Biochemist: The target is a TrmB family transcription regulator from Halobacteria.

Target sequence: MPAPMSEQLRQDMQCESLLECFHGLKRLDKQCFRVLTQSKEPLTVDEIAEVVDRERSTAYRSIQRLLQAGFIKKEQINYDQGGYYHVYSATNPDEIANGMQRLLNDWYAKMGQLIREFEEKYAENANTQSGPESGPGSDPKKGSNSGSDPNTETEVTAER

Starting minibinder: SSLVKIIKVLIFIIKIMQKSLKKFRKILYKFKKNANDDDKEDIEKLLDEAFSLYNQMEKLKKIQEELIKILS

Predicted complex (target, then binder):
């Protein structure tokens, strides 16, 4: 069975795989992307090829990779008399930033999950200390108070 | 550009998250040293998950740094 449309790159900007989207791009693709981000107007394939000094067909393939990765958008321009051509522009910077923000939100949630799993299972149960008795000083309190947080006075929590 | 500024803020936040993961890993290692065999296995799973998160964050930072170069 064919994969039901590529779930990561079809038409929506769902970059759950932003890391994969960007890693699949070649050096020319990054050059074409830069050209489009710096342009005030959408550009044709020929205009992009001229700026990056490559054959049209090579630039076209680069543009297709960027489209598939969601970094640029395609627009059709119709002539009044009939016929058309395509222009390309960089994806809205806010959309790119939102994808990164969602990834951070997911990571933050996962970090909280890991910390809670540890606290619920081990921080409370660690009082029993089923290991080889107390630590070196025969003092079970080491695990509960002075272990890893010496009072660094005037601590700036923003660093942590 | 405004995108570059946003990316720099996100890099800063990721660095804070990575520092927290490093501290969490140190705590896990400390508990692992004195844990019985069953608890050691569970703690190793948490260490692996924290390591995986750290590495994913590192990959995004590299992409973000490349984007800043492209957009600058």
């Amino acid at each position: 069975m064919p994969a039901p449309m590529s779930e990561q790159l079809r038409q929506d900007m769902q970059c759950e795989s932003l890391l994969e989207c960007f890693h699949g791009l070649k050096r020319l693709d990054k050059q074409c992307f830069r050209v489009l981000t710096q342009s005030k107007e959408p550009l044709t394939v020929d205009e992009i090829a001229e700026v990056v000094d490559r054959e049209r067909s090579t630039a076209y393939r680069s543009i297709q990779r960027l489209l598939q990765a969601g970094f640029i958008k395609k627009e059709q321009i119709n002539y009044d008399q009939g016929g058309y051509y395509h222009v390309y522009s960089a994806t809205n910077p806010d959309e790119i930033a939102n994808g990164m923000q969602r990834l951070l939100n997911d990571w933050y949630a996962k970090m909280g999950q890991l910390i809670r799993e540890f606290e619920e299972k081990y921080a409370e149960n660690a009082n029993t200390q089923s290991g080889p008795e107390s630590g070196p000083g025969s003092d079970p309190k080491k695990g509960s108070n002075s272990g890893s947080d010496p009072n660094t006075e005037t601590e700036v929590t923003a660093e942590r | 550009s405004s995108l570059v500024k946003i990316i720099k803020v996100l890099i800063f936040i990721i660095k804070i998250m990575q520092k927290s993961l490093k501290k969490f890993r140190k705590i896990l290692y400390k508990f692992k040293k004195n844990a019985n065999d069953d608890d050691k296995e569970d703690i190793e799973k948490l260490l692996d998950e924290a390591f995986s998160l750290y590495n994913q964050m590192e990959k995004l930072k590299k992409i973000q740094e490349e984007l800043i170069k492209i957009l600058s």

How does the design sit?

Structural biologist: Its two helices lie along a largely hydrophobic surface. The first follows the target from P93 to F118, while the second runs back past the target's W107 to F22 and F33. Every structure and binding outcome here is computed, with nothing measured. Each mutant is compared with the reference, the best design so far.

Biochemist: Take I to T at position 6 with K to Y at 23. The binder's I6 rests on the target's A97, and K23 has no steady partner. Could these mutations give a tighter hold?

Structural biologist: No, the predicted hold stays similar, so neither is kept. The pose shifts, and T6 only grazes the target's A97, which the binder's L3 now reaches, perhaps compensating. Y23 finds no partner.

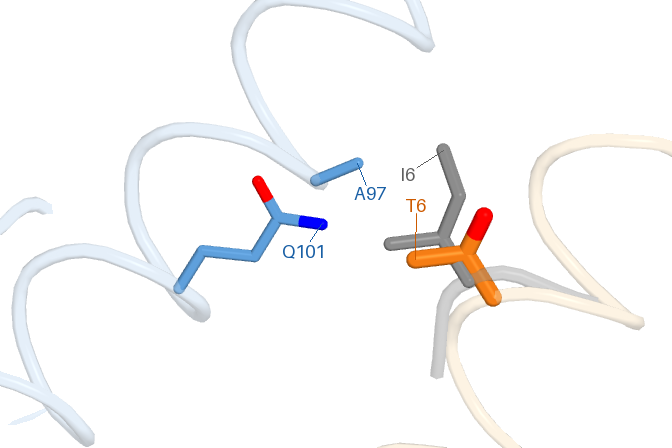
I to T at binder position 6 near A97 and Q101, with the old side chain gray, the new one orange and target residues blue. Throughout, dashed lines are the polar contacts of just the one model drawn; the text counts only contacts that most of the models share.

Biochemist: Consider E to K at 49 with I to V at 70. E49 pairs with the target's K110, touches L114 and lies near the like-charged E117. I70 contacts the target's F22, K30, F33 and R34. Improvement or regression?

Structural biologist: Neither; it is predicted to perform on par. K49 forms a salt bridge with the target's E117 instead, while the smaller V70 retains only F33 and R34. Gains and losses may cancel.

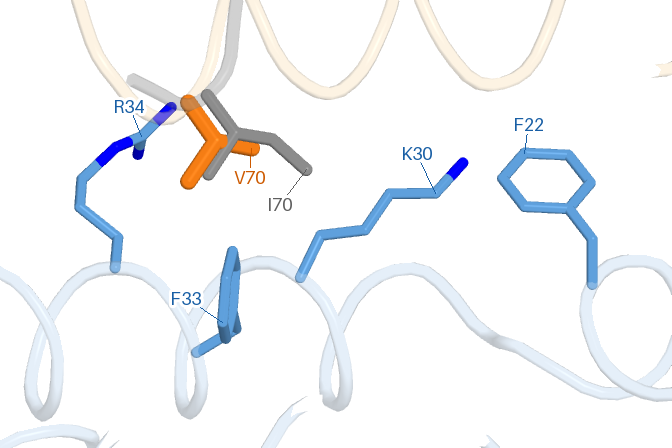
I to V at binder position 70, with target F22, K30, F33 and R34.

Biochemist: What about L to F at 3 with E to D at 66? L3 touches the target's P93, and E66 lies against its F22 and pairs with K30. Is affinity enhanced?

Structural biologist: Yes, predicted affinity is enhanced, and this becomes the reference. In a shifted pose, F3 covers the target's P93, I96 and A97, while D66 leaves F22 but keeps the K30 salt bridge. The ring plausibly buries more hydrophobic surface, though either mutation could be responsible.

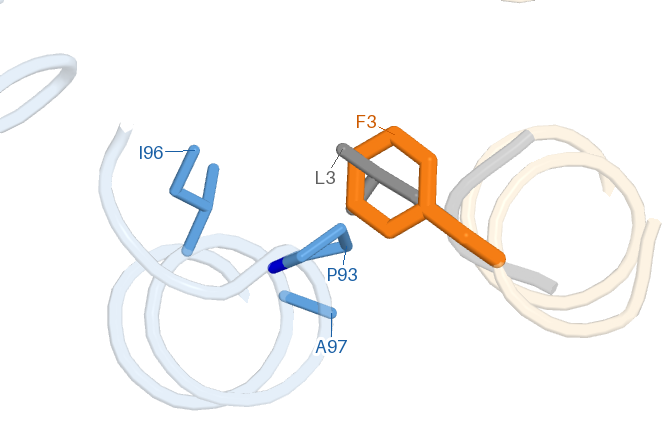
L to F at binder position 3, with target P93, I96 and A97.

Biochemist: The binder's L46 sits against the target's L114, E117 and F118. Does L to Y at 46 weaken or strengthen binding?

Structural biologist: It strengthens predicted binding, so Y46 joins F3 and D66 in the reference. Its partners are unchanged, but the broader ring probably covers them more fully. The binder's E49 also no longer crowds the target's E117, which may ease repulsion.

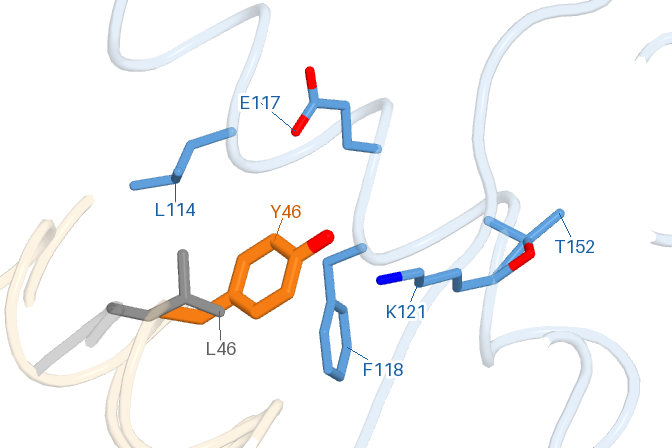
L to Y at binder position 46, with target L114, E117, F118 and K121.

Biochemist: S20 touches the target's M111, while the binder's K22 has no lasting contact. After S to R at 20 and K to R at 22, how well does it bind?

Structural biologist: Less well than the reference, by prediction. The pose shifts, R20 reaches the target's M111 and I115, and R22 stays free. A bulky charge may suit that hydrophobic patch poorly, despite the added contact.

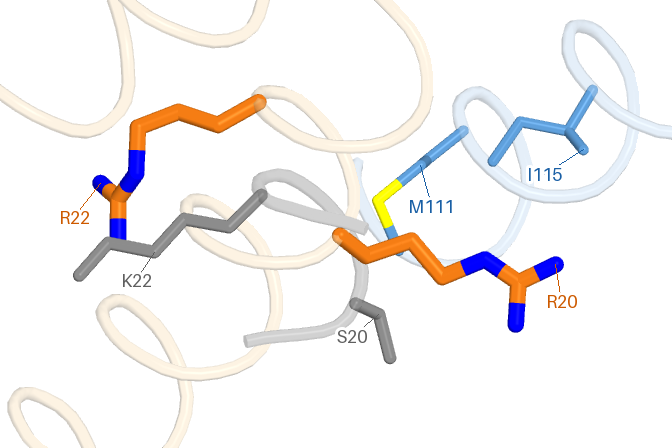
S to R at binder position 20 and K to R at 22, with target M111 and I115.

Biochemist: The binder's N34 makes no steady target contact. Could N to L at 34 tighten the hold?

Structural biologist: No, a looser hold is predicted. L34 has no stable partner either, so the contacts don't explain the loss.

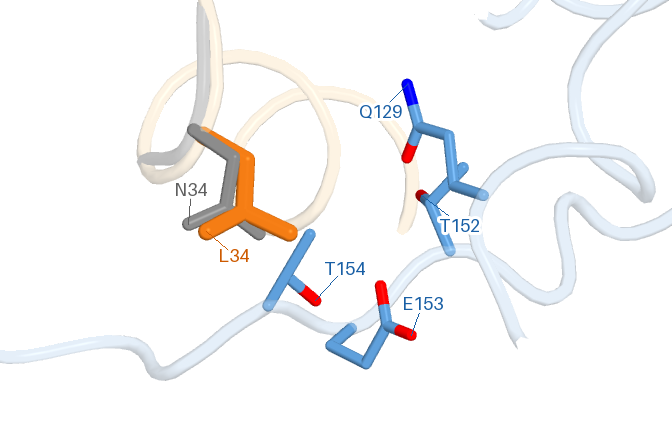
N to L at binder position 34, the old binder overlaid on the new pose, with target Q129, T152, E153 and T154.

Biochemist: Take L to Q at 10, again with K to R at 22. L10 nestles against the target's M100, Q101 and L104. Improvement or regression?

Structural biologist: Neither; the prediction is level with the reference. Q10 still touches the target's L104 and hydrogen-bonds to Q101 and the backbone of A97, possibly repaying lost packing. R22 is again free, which casts suspicion on R20 in the earlier pair without proving it.

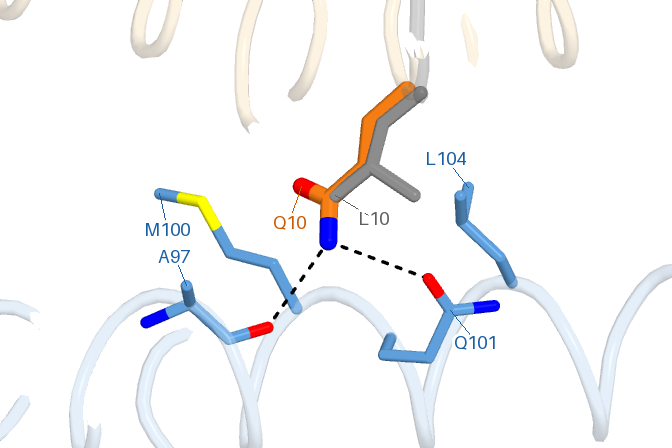
L to Q at binder position 10, with target A97, M100, Q101 and L104.

Biochemist: And K to D at 23 with K to S at 59? The binder's K23 is unpartnered, and K59 only brushes the target's F22 and H23. Is affinity enhanced?

Structural biologist: No, computed affinity is comparable, although the pose shifts. D23 stays free and S59 brushes the same residues, so both positions seem peripheral.

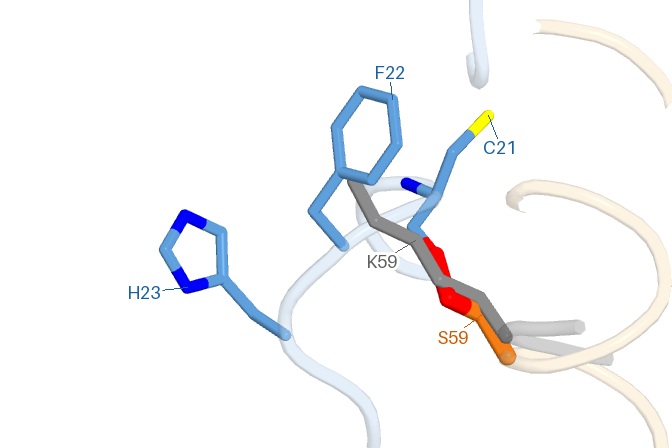
K to S at binder position 59, with target C21, F22 and H23.

Biochemist: The binder's L71 leans on the target's F33 and T37. Does L to E at 71 weaken or strengthen binding?

Structural biologist: It weakens predicted binding. E71 holds neither partner, probably because a carboxylate prefers water to an aromatic face. A new hydrogen bond from the binder's K59 to the target's H23 apparently cannot compensate.

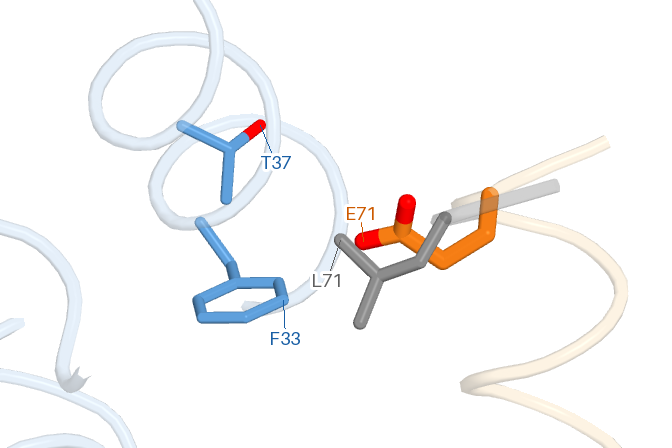
L to E at binder position 71, with target F33 and T37.

Biochemist: The binder's F24 meets the target's L114, I115 and F118, and I43 meets its Y122. After F to Y at 24 and I to H at 43, how well does it bind?

Structural biologist: Far less well, in a different predicted pose. Y24 lands on the target's A97 and M100, and H43 skims P93. Both mutations add polarity to a hydrophobic patch, where burying it is probably costly, but their effects can't be separated.

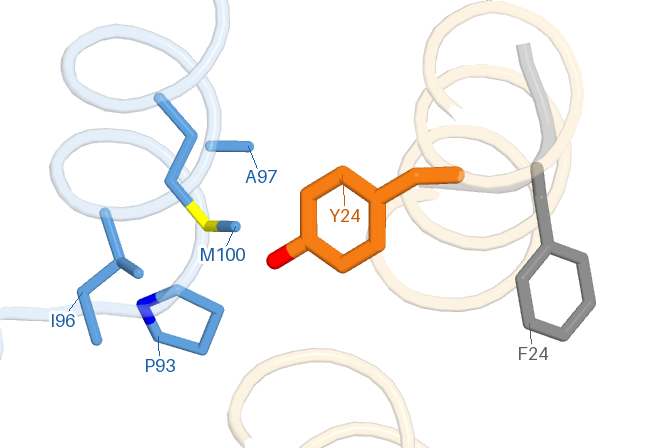
F to Y at binder position 24, the old binder overlaid on the new pose, with target P93, I96, A97 and M100.

Biochemist: I63 fits against the target's F22, G24, L25 and F71. Could I to L at 63 give a tighter hold?

Structural biologist: No, the modelled hold is looser. The pose shifts, and L63 keeps the target's F22 and F71 but trades G24 and L25 for M100. The two side chains are isomers, so the branching of isoleucine probably fits this loop better.

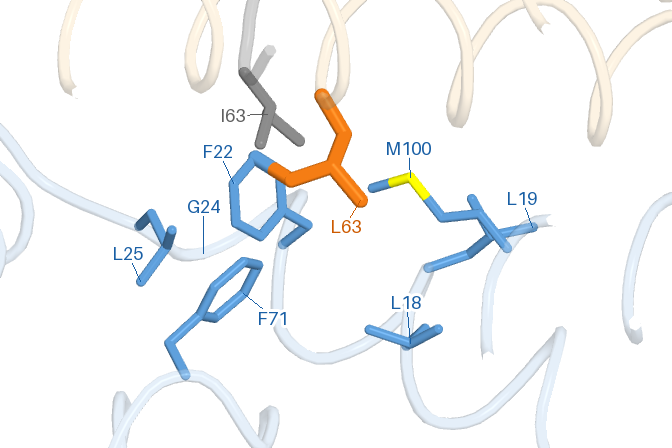
I to L at binder position 63, with target F22, G24, L25, F71 and M100.

Biochemist: Consider D to Q at 39 with D to E at 66. D39 touches the target's Y122, and D66 pairs with its K30. Improvement or regression?

Structural biologist: A predicted regression. Both contacts survive, but the pose shifts, and the binder's I7 and I63 lose the target's A97 and G24, respectively. The shorter acid at 66 may seat the helix better, which fits the earlier gain, but it never changes alone.

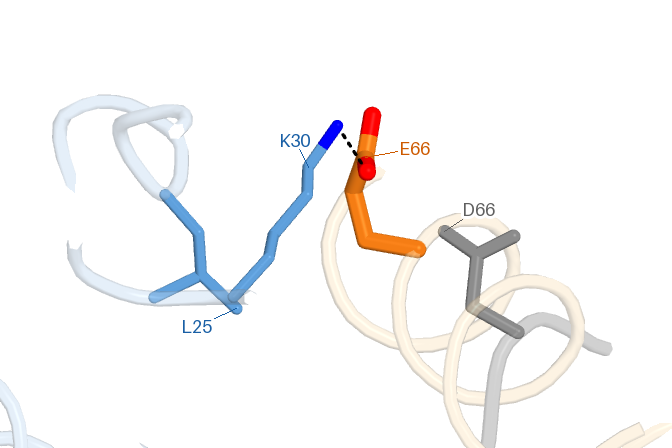
D to E at binder position 66, with target L25 and K30.

Biochemist: The binder's K32 has no steady target partner. Does K to S at 32 enhance affinity?

Structural biologist: No, predicted affinity is diminished, and the pose shifts. S32 is also unpartnered, so contacts offer no explanation. Serine's lower helix propensity is one possibility.

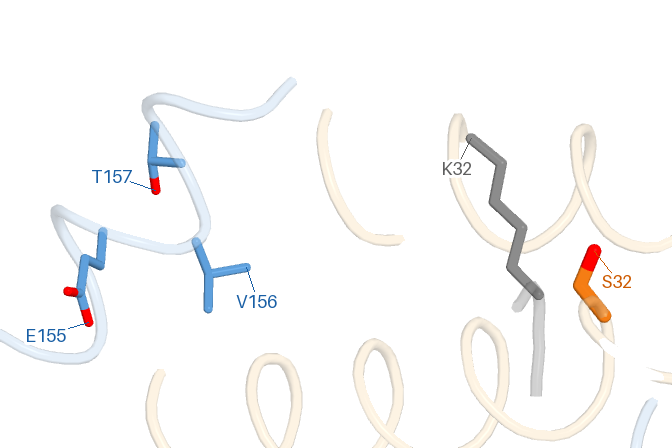
K to S at binder position 32, with target E155, V156 and T157.

Biochemist: F31 lies on the target's F118, Y122 and A126, and L53 on its W107, K110 and M111. Do F to P at 31 and L to I at 53 weaken or strengthen binding?

Structural biologist: They greatly weaken predicted binding. In a different pose, P31 has no steady contact and I53 moves to the target's M100. Proline removes an aromatic ring and tends to break helices, making it the likelier culprit, though I53 may contribute.

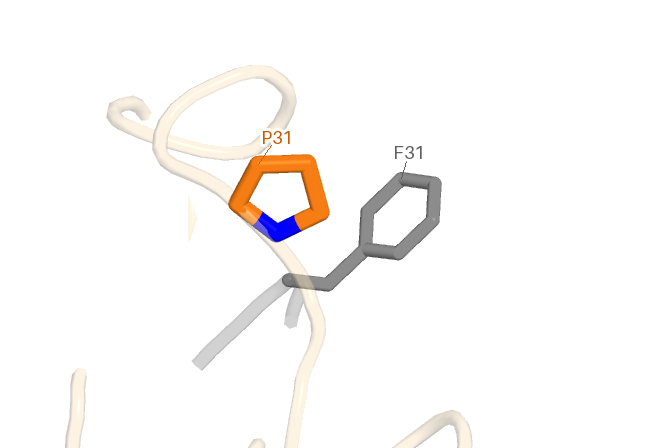
F to P at binder position 31, the old binder overlaid on the new pose, with no target residue near enough to draw.

Biochemist: L28 touches the target's F118, and I70 its K30, F33 and R34. After L to M at 28 and I to E at 70, how well does it bind?

Structural biologist: Much less well, according to the prediction. M28 still touches the target's F118, while E70 swaps its packing for a salt bridge with R34. Losing F33, which valine retained, is the probable cost, although M28 can't be cleared.

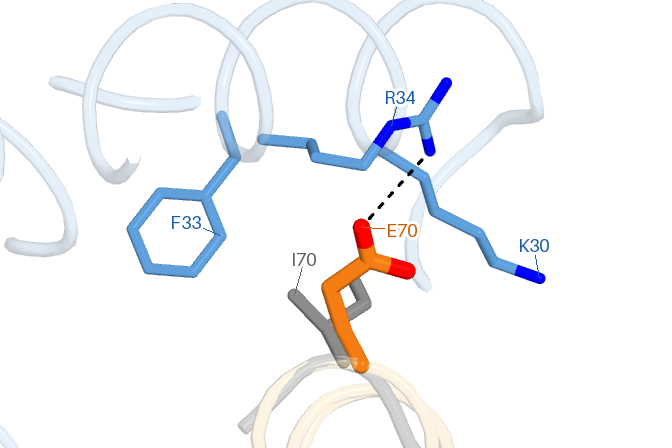
I to E at binder position 70, the old binder overlaid on the new pose, with target K30, F33 and R34.

Biochemist: D42 forms a salt bridge with the target's K121 and a hydrogen bond with its Y122. Could D to I at 42 tighten the hold?

Structural biologist: No, the computed hold is much the same. I42 simply rests against the target's K121, suggesting that those polar links add little over plain packing.

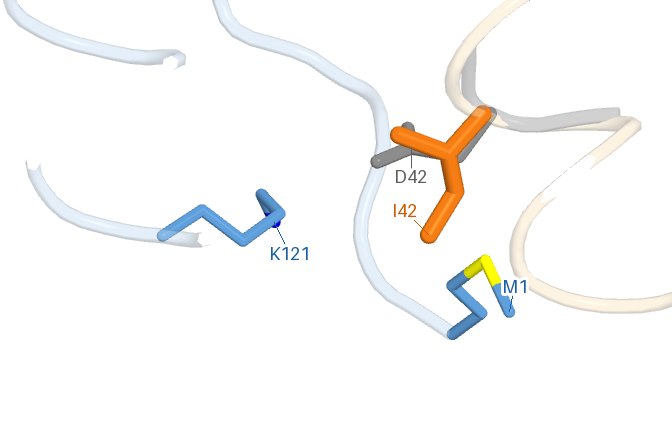
D to I at binder position 42, the old binder overlaid on the new pose, with target M1 and K121.

Biochemist: The binder's D48 makes no lasting target contact. Is D to N at 48 an improvement or a regression?

Structural biologist: Neither; it is predicted to be on par. N48 is also free, so this charge seems unimportant.

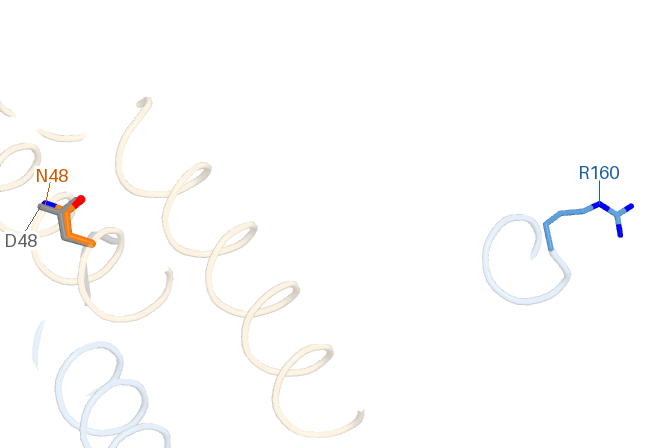
D to N at binder position 48, with target R160.

Biochemist: Which design comes out best?

Structural biologist: The one carrying F3, Y46 and D66. Its modelled interface is confident, and its predicted binding is far better than the start's.

Final sequence: SSFVKIIKVLIFIIKIMQKSLKKFRKILYKFKKNANDDDKEDIEKYLDEAFSLYNQMEKLKKIQEDLIKILS

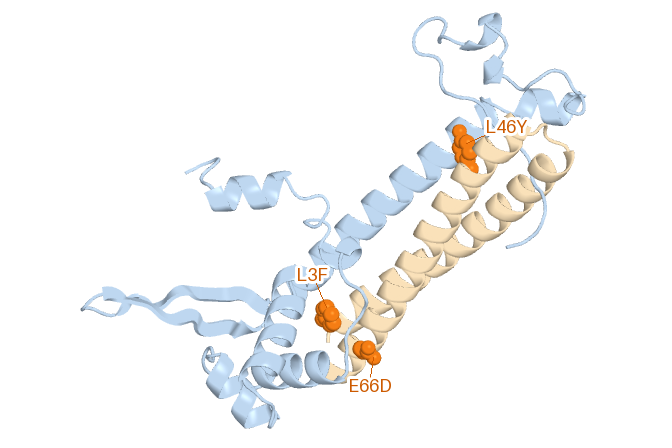
The final complex, with the target pale blue, the binder pale orange and side chains that differ from the start as orange spheres.

Biochemist: So what does this target want from a binder?

Structural biologist: The predictions favor well-fitted hydrophobic side chains along both helices. The binder's F24, F31 and Y46 surround the target's F118, with tyrosine preferred to leucine at 46. Its M17 and L53 cover the target's W107 and M111. Isoleucine at 63 suits the target's F22 loop, and nonpolar residues at 70 and 71 suit its F33. Phenylalanine at 3 and aspartate at 66 are favored as a pair.

Binder positions 10, 23, 42, 48 and 59 appear more tolerant. The predictions argue against acids at 70 or 71, even with a salt bridge on offer, and against serine at 32 or leucine at 34. On evidence from paired mutations, they also discourage arginine at 20, proline at 31 and added polarity at 24 and 43.